The starting design is a 94-residue helical minibinder that rests mainly its first and third helices against strands and loops of its target, large ribosomal subunit protein uL3 from Chlamydia felis.

Target sequence: MRSQLSLMGKKEGMIHVFDKDGNLVACSVISMSPNVVSQIKVDSTDGYNAIQMGADEISVPEKTLQKRVNKPILGHFKKSGSRVFRTLKEVRVSEDAVNEASLGSEFGLEVFEDVSSVDISGVSKGKGFQGVMKKFGFRGGPKTHGSGFHRHAGSIGMRSTPGRCFPGSKRPSHMGAVNVTIKNLEVIKIDLEKKVLLVKGAIPGPRGSVVVVRRSSRAKA

Starting binder: SNERVQRDALEFVRRLFRRFLQDLEEQEDEDEDEEEREEREERIFREFLDDLREGYAEEYDLTEEQREFIGFFIELVIEVQEEQAPEFFRRRRQ

Predicted starting complex, target first:
């Protein structure tokens, strides 16, 4: 069961450390409060096997809670009679894992202690129009080699490289706000007391955003 | 903002790391034996860790929240550096 779980954490920021060779390495810091099983879905009842996990529990009075969460989310938790979480995520798992699962079970970074790498998912910020313009890599209009181009052009400018500008063939696209997964991020440190995970490199999303951590496929059981 | 404070802290760590490497090179003594070299390297490393613990908070007027935020990251840096140090020095001798 633990090998199938994806857990929610929070991107806290980055640090720099040196490695054993003296190279400066950027690492991402992820904090992870306990993820709690909030719902179990079975094939016989729900049509598929899954475990729903909640993170970042909300511990305010119910009246205040109604003002801070959407009605559909609040209705879900009222049905279960359980704790309320800011973030929910469903993980498809095997039938055996569903049969082992218990409501209210907590999972944290101990799930990743035996692996050297993890996959991390998040929602990235897009580059928008700025990103598209940089990708074209040109300003339009011809480049002129001052002396040579002026003299060779004799009657100037009309046949310069402008005809080789790419048309506006790049489709506008939503490059931002997409779910991105970075695979095989090296685990630098797991601190169960501080509830932090350090991985080598950058992870998707802005500081403070929710990220999902799962064991890498290269980490065999 | 915490983003600016975090960015400044990263640059601070980078500067201290580079000074640490400079101190290792500049303070080398051709006549030292292996034990003396190890003692010097340990002293320079310990100074680097002390600067990490103290330097940023003393250098800036931080709110209590900002101090705790940065302290959390600095403690992680120190822990990783302490774990890597034995192998780092072993490889440097080669």

Binder Phe17, Phe20, Phe48 and Phe88 gather around target Phe18. The third helix covers target Ile15, Val17, Val29 and Val196, and forms salt bridges with target Lys189, Lys194 and Asp21. All structures and effects on binding here are computed predictions, not measurements.

## Design 1

True or false: would Gln81Asn cost the binder some of its binding? True, binding is predicted to drop.

Both amides hydrogen-bond from the third helix to the backbone of target Phe18, but the shorter asparagine loses contact with target Val17. Keeping that bond is apparently not enough when packing suffers.

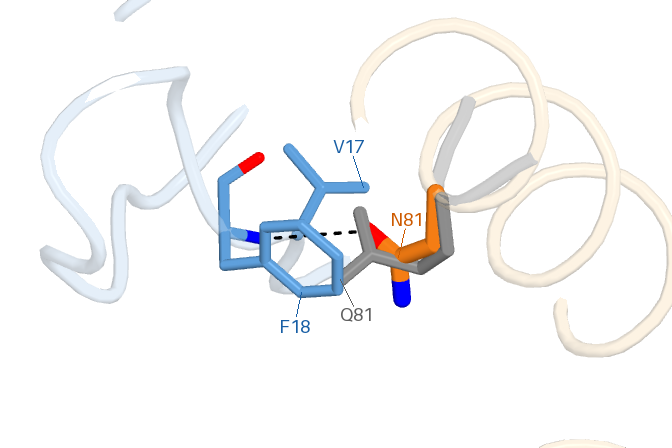
Gln81Asn beside target Val17 and Phe18, with the old side chain gray, the new one orange and target residues blue. In every panel, a dashed line is a polar contact in that particular model; some don't hold up in repeat predictions, and the text doesn't count them.

## Design 2

How does Leu10Gln/Phe17Tyr/Phe73Leu change affinity? It is predicted to lower it.

In the first helix, Gln10 and Tyr17 add hydrogen bonds to the target backbone at Met14 and Gly22, though Tyr17 leaves target Leu24. In the third, Leu73 keeps target Ile15 but gives up Glu12, Gly13 and Val29. Lost packing may outweigh the new bonds, but no single mutation can be blamed.

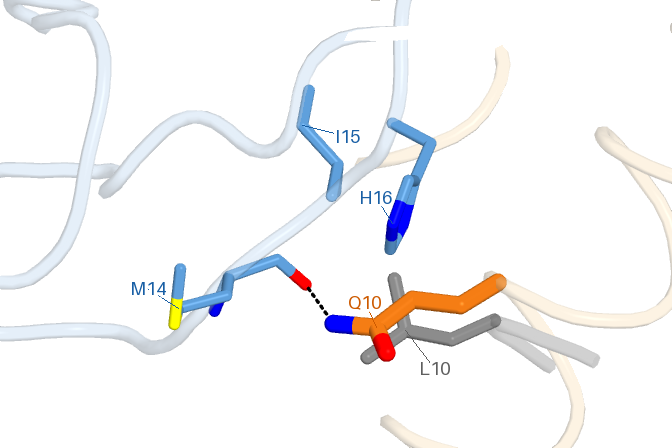
Leu10Gln with target Met14, Ile15 and His16.

## Design 3

With Asn2Leu/Phe17Tyr/Val77Thr, does the binder become less sticky? No, it is modelled as stickier, and all three mutations carry forward in the best design so far.

Binder Tyr17 bonds to the backbone of target Gly22, this time keeping both Phe18 and Leu24 against its ring. Binder position 2 still only grazes target Arg207, and Thr77 loosens valine's contact with target Ile15. The added bond is a plausible cause, though it is not isolated.

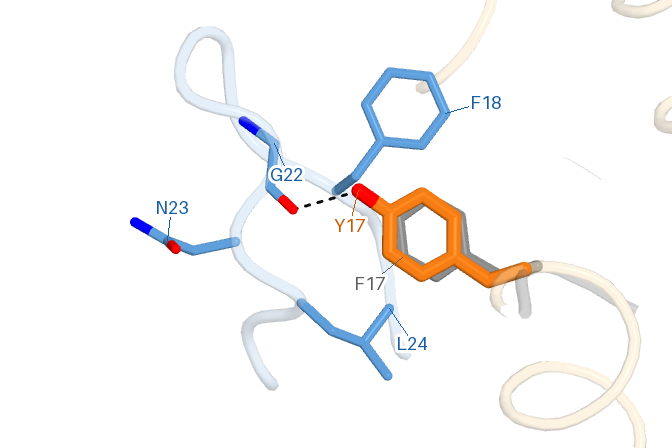
Phe17Tyr among target Phe18, Gly22, Asn23 and Leu24.

## Design 4

Would Tyr17Leu/Thr77Tyr/Glu79Arg/Gln81Tyr make binding worse or better? Neither, by prediction, so design 3 stays.

Binder Leu17 and Tyr81 give up backbone bonds to target Gly22 and Phe18, while both new tyrosines bond to the backbone of target His16. Arg79 trades a salt bridge with target Lys194 for bridges with Asp191 and Glu193. Gains and losses may cancel.

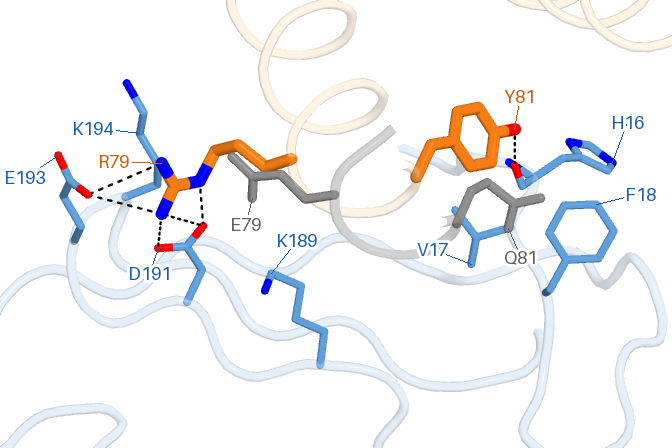
Glu79Arg and Gln81Tyr with target His16, Phe18, Asp191, Glu193 and Lys194.

## Design 5

After Leu10Gln/Phe73Leu/Glu79Asp, does the binder attach better? No, it is expected to attach about as well as design 3.

Binder Gln10 exchanges packing on target Ile15 for a hydrogen bond to His16, and Leu73 again touches only Ile15. Asp79 keeps the bridge to target Lys194 but no longer lies against Lys189. The new bond may offset the reduced packing.

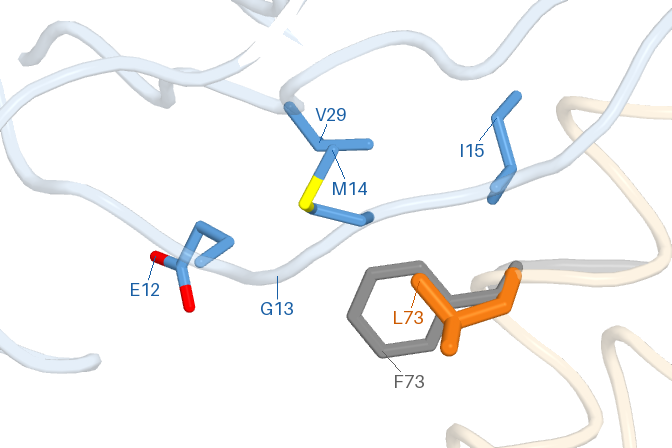
Phe73Leu near target Glu12, Gly13, Ile15 and Val29.

## Design 6

Is the Leu10Gln variant stronger or weaker than the best design so far? Neither, its computed binding is about on par.

Glutamine stays against target His16, leaves Ile15 and bonds to the Met14 backbone. New contacts also appear with target His150 and Gly154, suggesting a shifted pose. Binder position 10 seems to accept either a greasy or a polar side chain.

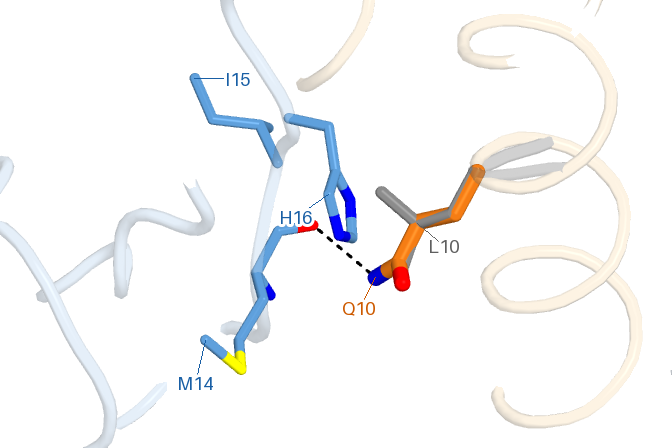
Leu10Gln beside target Met14, Ile15 and His16, with the old binder laid onto the new pose.

## Design 7

Is it true that Gln81Tyr would cost some binding? No, predicted binding is retained, and design 3 stays.

Tyrosine moves the backbone hydrogen bond from target Phe18 to His16 and lies along His16, Val17 and Phe18. Unlike asparagine, it preserves the Val17 contact, which may be why it is tolerated.

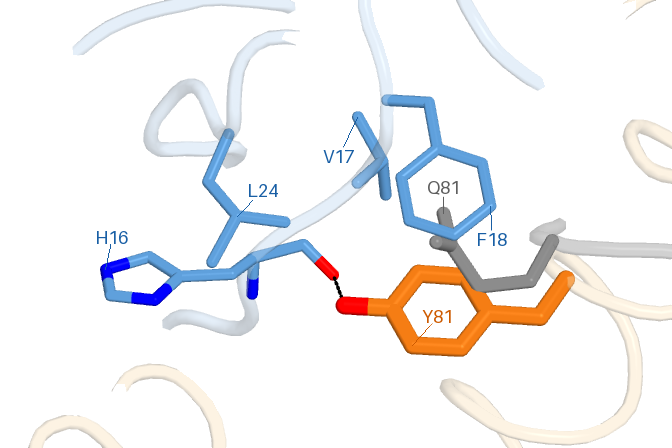
Gln81Tyr with target His16, Val17, Phe18 and Leu24.

## Design 8

What does Tyr17Leu do to affinity? The prediction leaves it about unchanged.

Leucine has no hydroxyl to bond with target Gly22, but it keeps Phe18 and Leu24 and adds His16 and Val17. Broader packing may stand in for the bond.

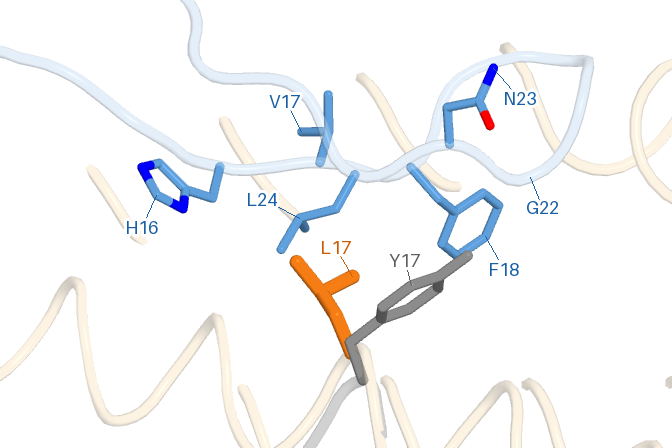
Tyr17Leu among target His16, Val17, Phe18, Gly22 and Leu24.

## Design 9

Does Gln6Asn/Leu10Gln/Glu79Asp make the binder less sticky? Yes, it is modelled as slightly less sticky than design 3.

Binder Asn6 keeps the first helix's bond to the backbone of target Met14, and Gln10 bonds to target His16. However, Asp79 loses target Lys189, and binder Arg14, Tyr17 and Phe20 each lose some packing, which may tip the balance.

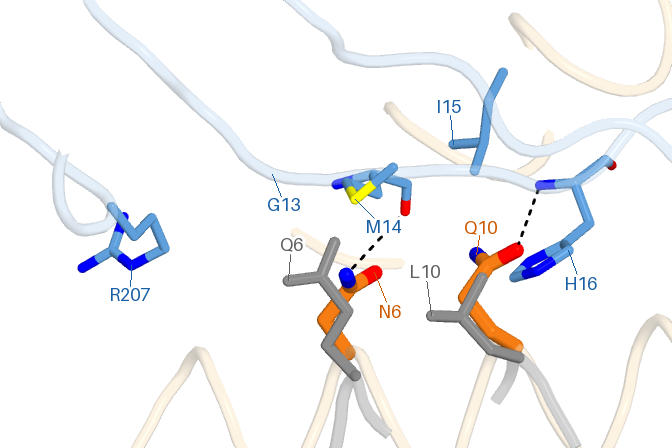
Leu10Gln and Gln6Asn near target Met14, Ile15, His16 and Arg207.

## Design 10

Would Glu87Trp make this binder worse or better at binding? Worse, according to the prediction.

Both side chains rest against Lys20 in a target loop. A bulky neutral ring may suit that lysine less than an acid does, although the glutamate forms no salt bridge. Farther away, binder Gln6 loses its bond to target Met14.

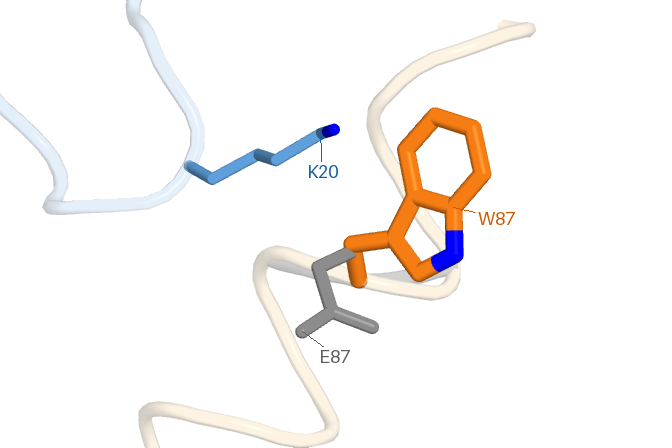
Glu87Trp beside target Lys20.

## Design 11

After Gln6Asn/Leu10Gln/Phe73Leu/Glu79Asp, does the binder attach better? Yes, slightly better by prediction, and all four mutations carry forward.

Binder Asn6 and Gln10 bond to target Met14 and His16, while the smaller Leu73 and Asp79 retain target Ile15 and Lys194. Design 5 lacks only Gln6Asn and design 9 only Phe73Leu, so each seems to help in this company. The contacts do not show why.

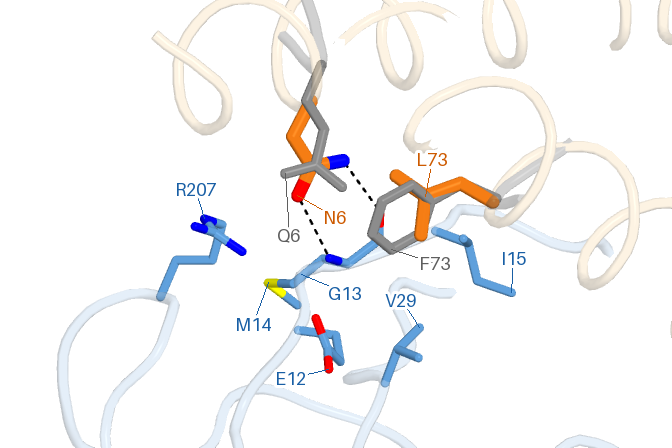
Phe73Leu and Gln6Asn with target Glu12, Met14, Ile15, Val29 and Arg207.

## Design 12

Is the Asn6Ile/Phe20Met/Glu87Trp variant stronger or weaker than design 11? It is predicted to be far weaker.

Isoleucine's side chain cannot bond to the backbone of target Met14, and binder Met20 loses the contact with target Phe18. Trp87 spreads over target residues Phe18 to Asp21, apparently without compensating. Any of the three could contribute to the drop.

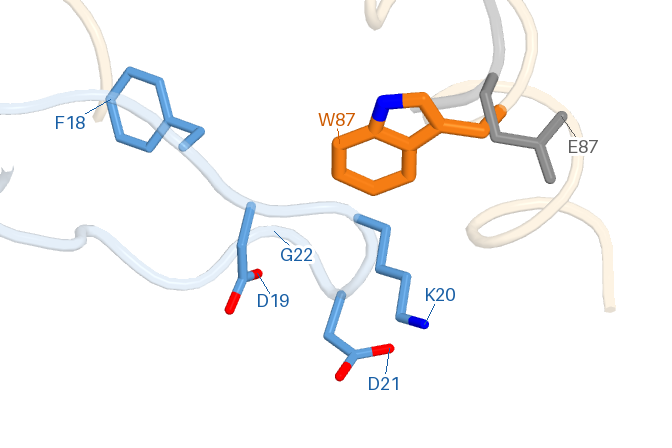
Glu87Trp along target residues Phe18 to Gly22.

## Design 13

True or false: would Thr77Tyr cost some binding? True, and the computed loss is large.

The small threonine only brushes the target strand, whereas tyrosine presses on its His16, Val17 and Phe18. Binder Gln10 loses its packing on target Met14 and His16, suggesting crowding. Design 4 tolerates Tyr77 among different neighbors, including Leu10, so the cost probably depends on context.

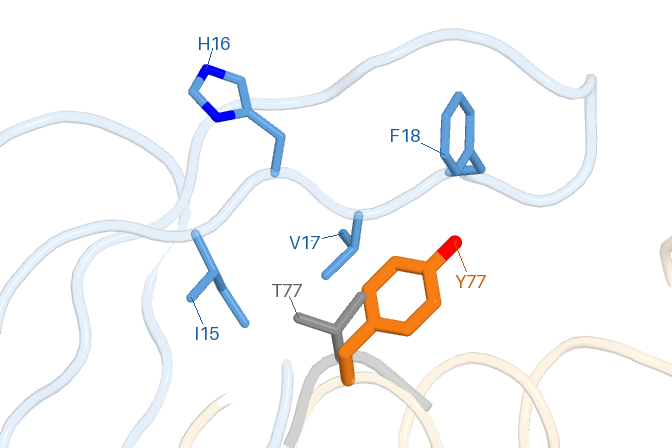
Thr77Tyr with target Ile15, His16, Val17 and Phe18.

## Design 14

How does Gln81Leu change affinity? It is predicted to raise it slightly over design 11, and the mutation is kept.

Leucine sits against target Val17 and Phe18, a good match for their nonpolar side chains. It cannot make glutamine's bond to the Phe18 backbone, but binder Gln84, one helical turn away, takes that over.

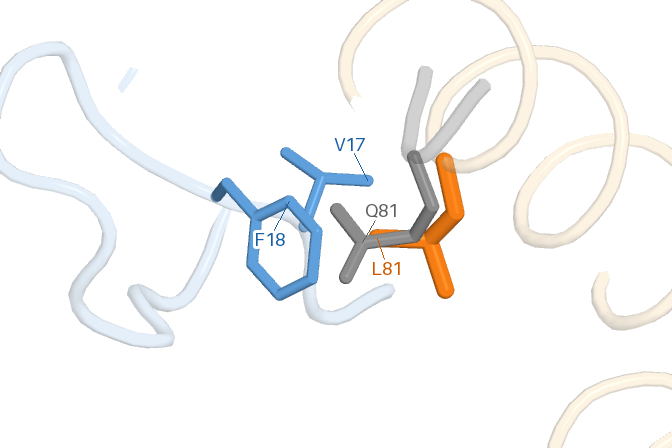
Gln81Leu beside target Val17 and Phe18.

## What the predictions favor

Design 14 is the best overall, with a confidently modelled interface and far better predicted binding than the start. It carries Asn2Leu/Gln6Asn/Leu10Gln/Phe17Tyr/Phe73Leu/Val77Thr/Glu79Asp/Gln81Leu.

Final binder: SLERVNRDAQEFVRRLYRRFLQDLEEQEDEDEDEEEREEREERIFREFLDDLREGYAEEYDLTEEQREFIGFLIELTIDVLEEQAPEFFRRRRQ

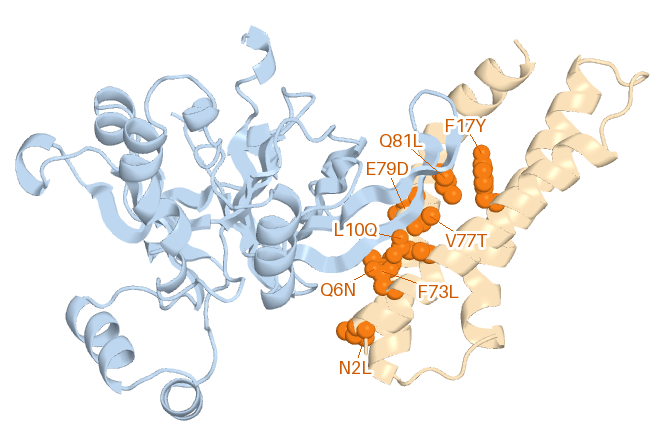
The final complex, with the target pale blue, the binder pale orange and mutated side chains as orange spheres.

The predictions favor a binder that combines packing and hydrogen bonds along the target strand from Met14 to Phe18. Binder position 81 does best when it reaches both target Val17 and Phe18, with leucine slightly preferred to glutamine. Tyrosine or leucine at binder position 17 covers target Phe18 and Leu24, with binder Phe88 also against Phe18. An amide at binder position 6 can bond to the target backbone, while position 10 accepts leucine or glutamine.

Along the third helix, the favored design keeps nonpolar residues at 72, 73, 76 and 80, and acids at 79 and 83 facing the target's lysines, though arginine at 79 is tolerated in one combination. The predictions argue against asparagine at 81, tryptophan at 87, and tyrosine at 77 when Gln10 and its neighbors are in place.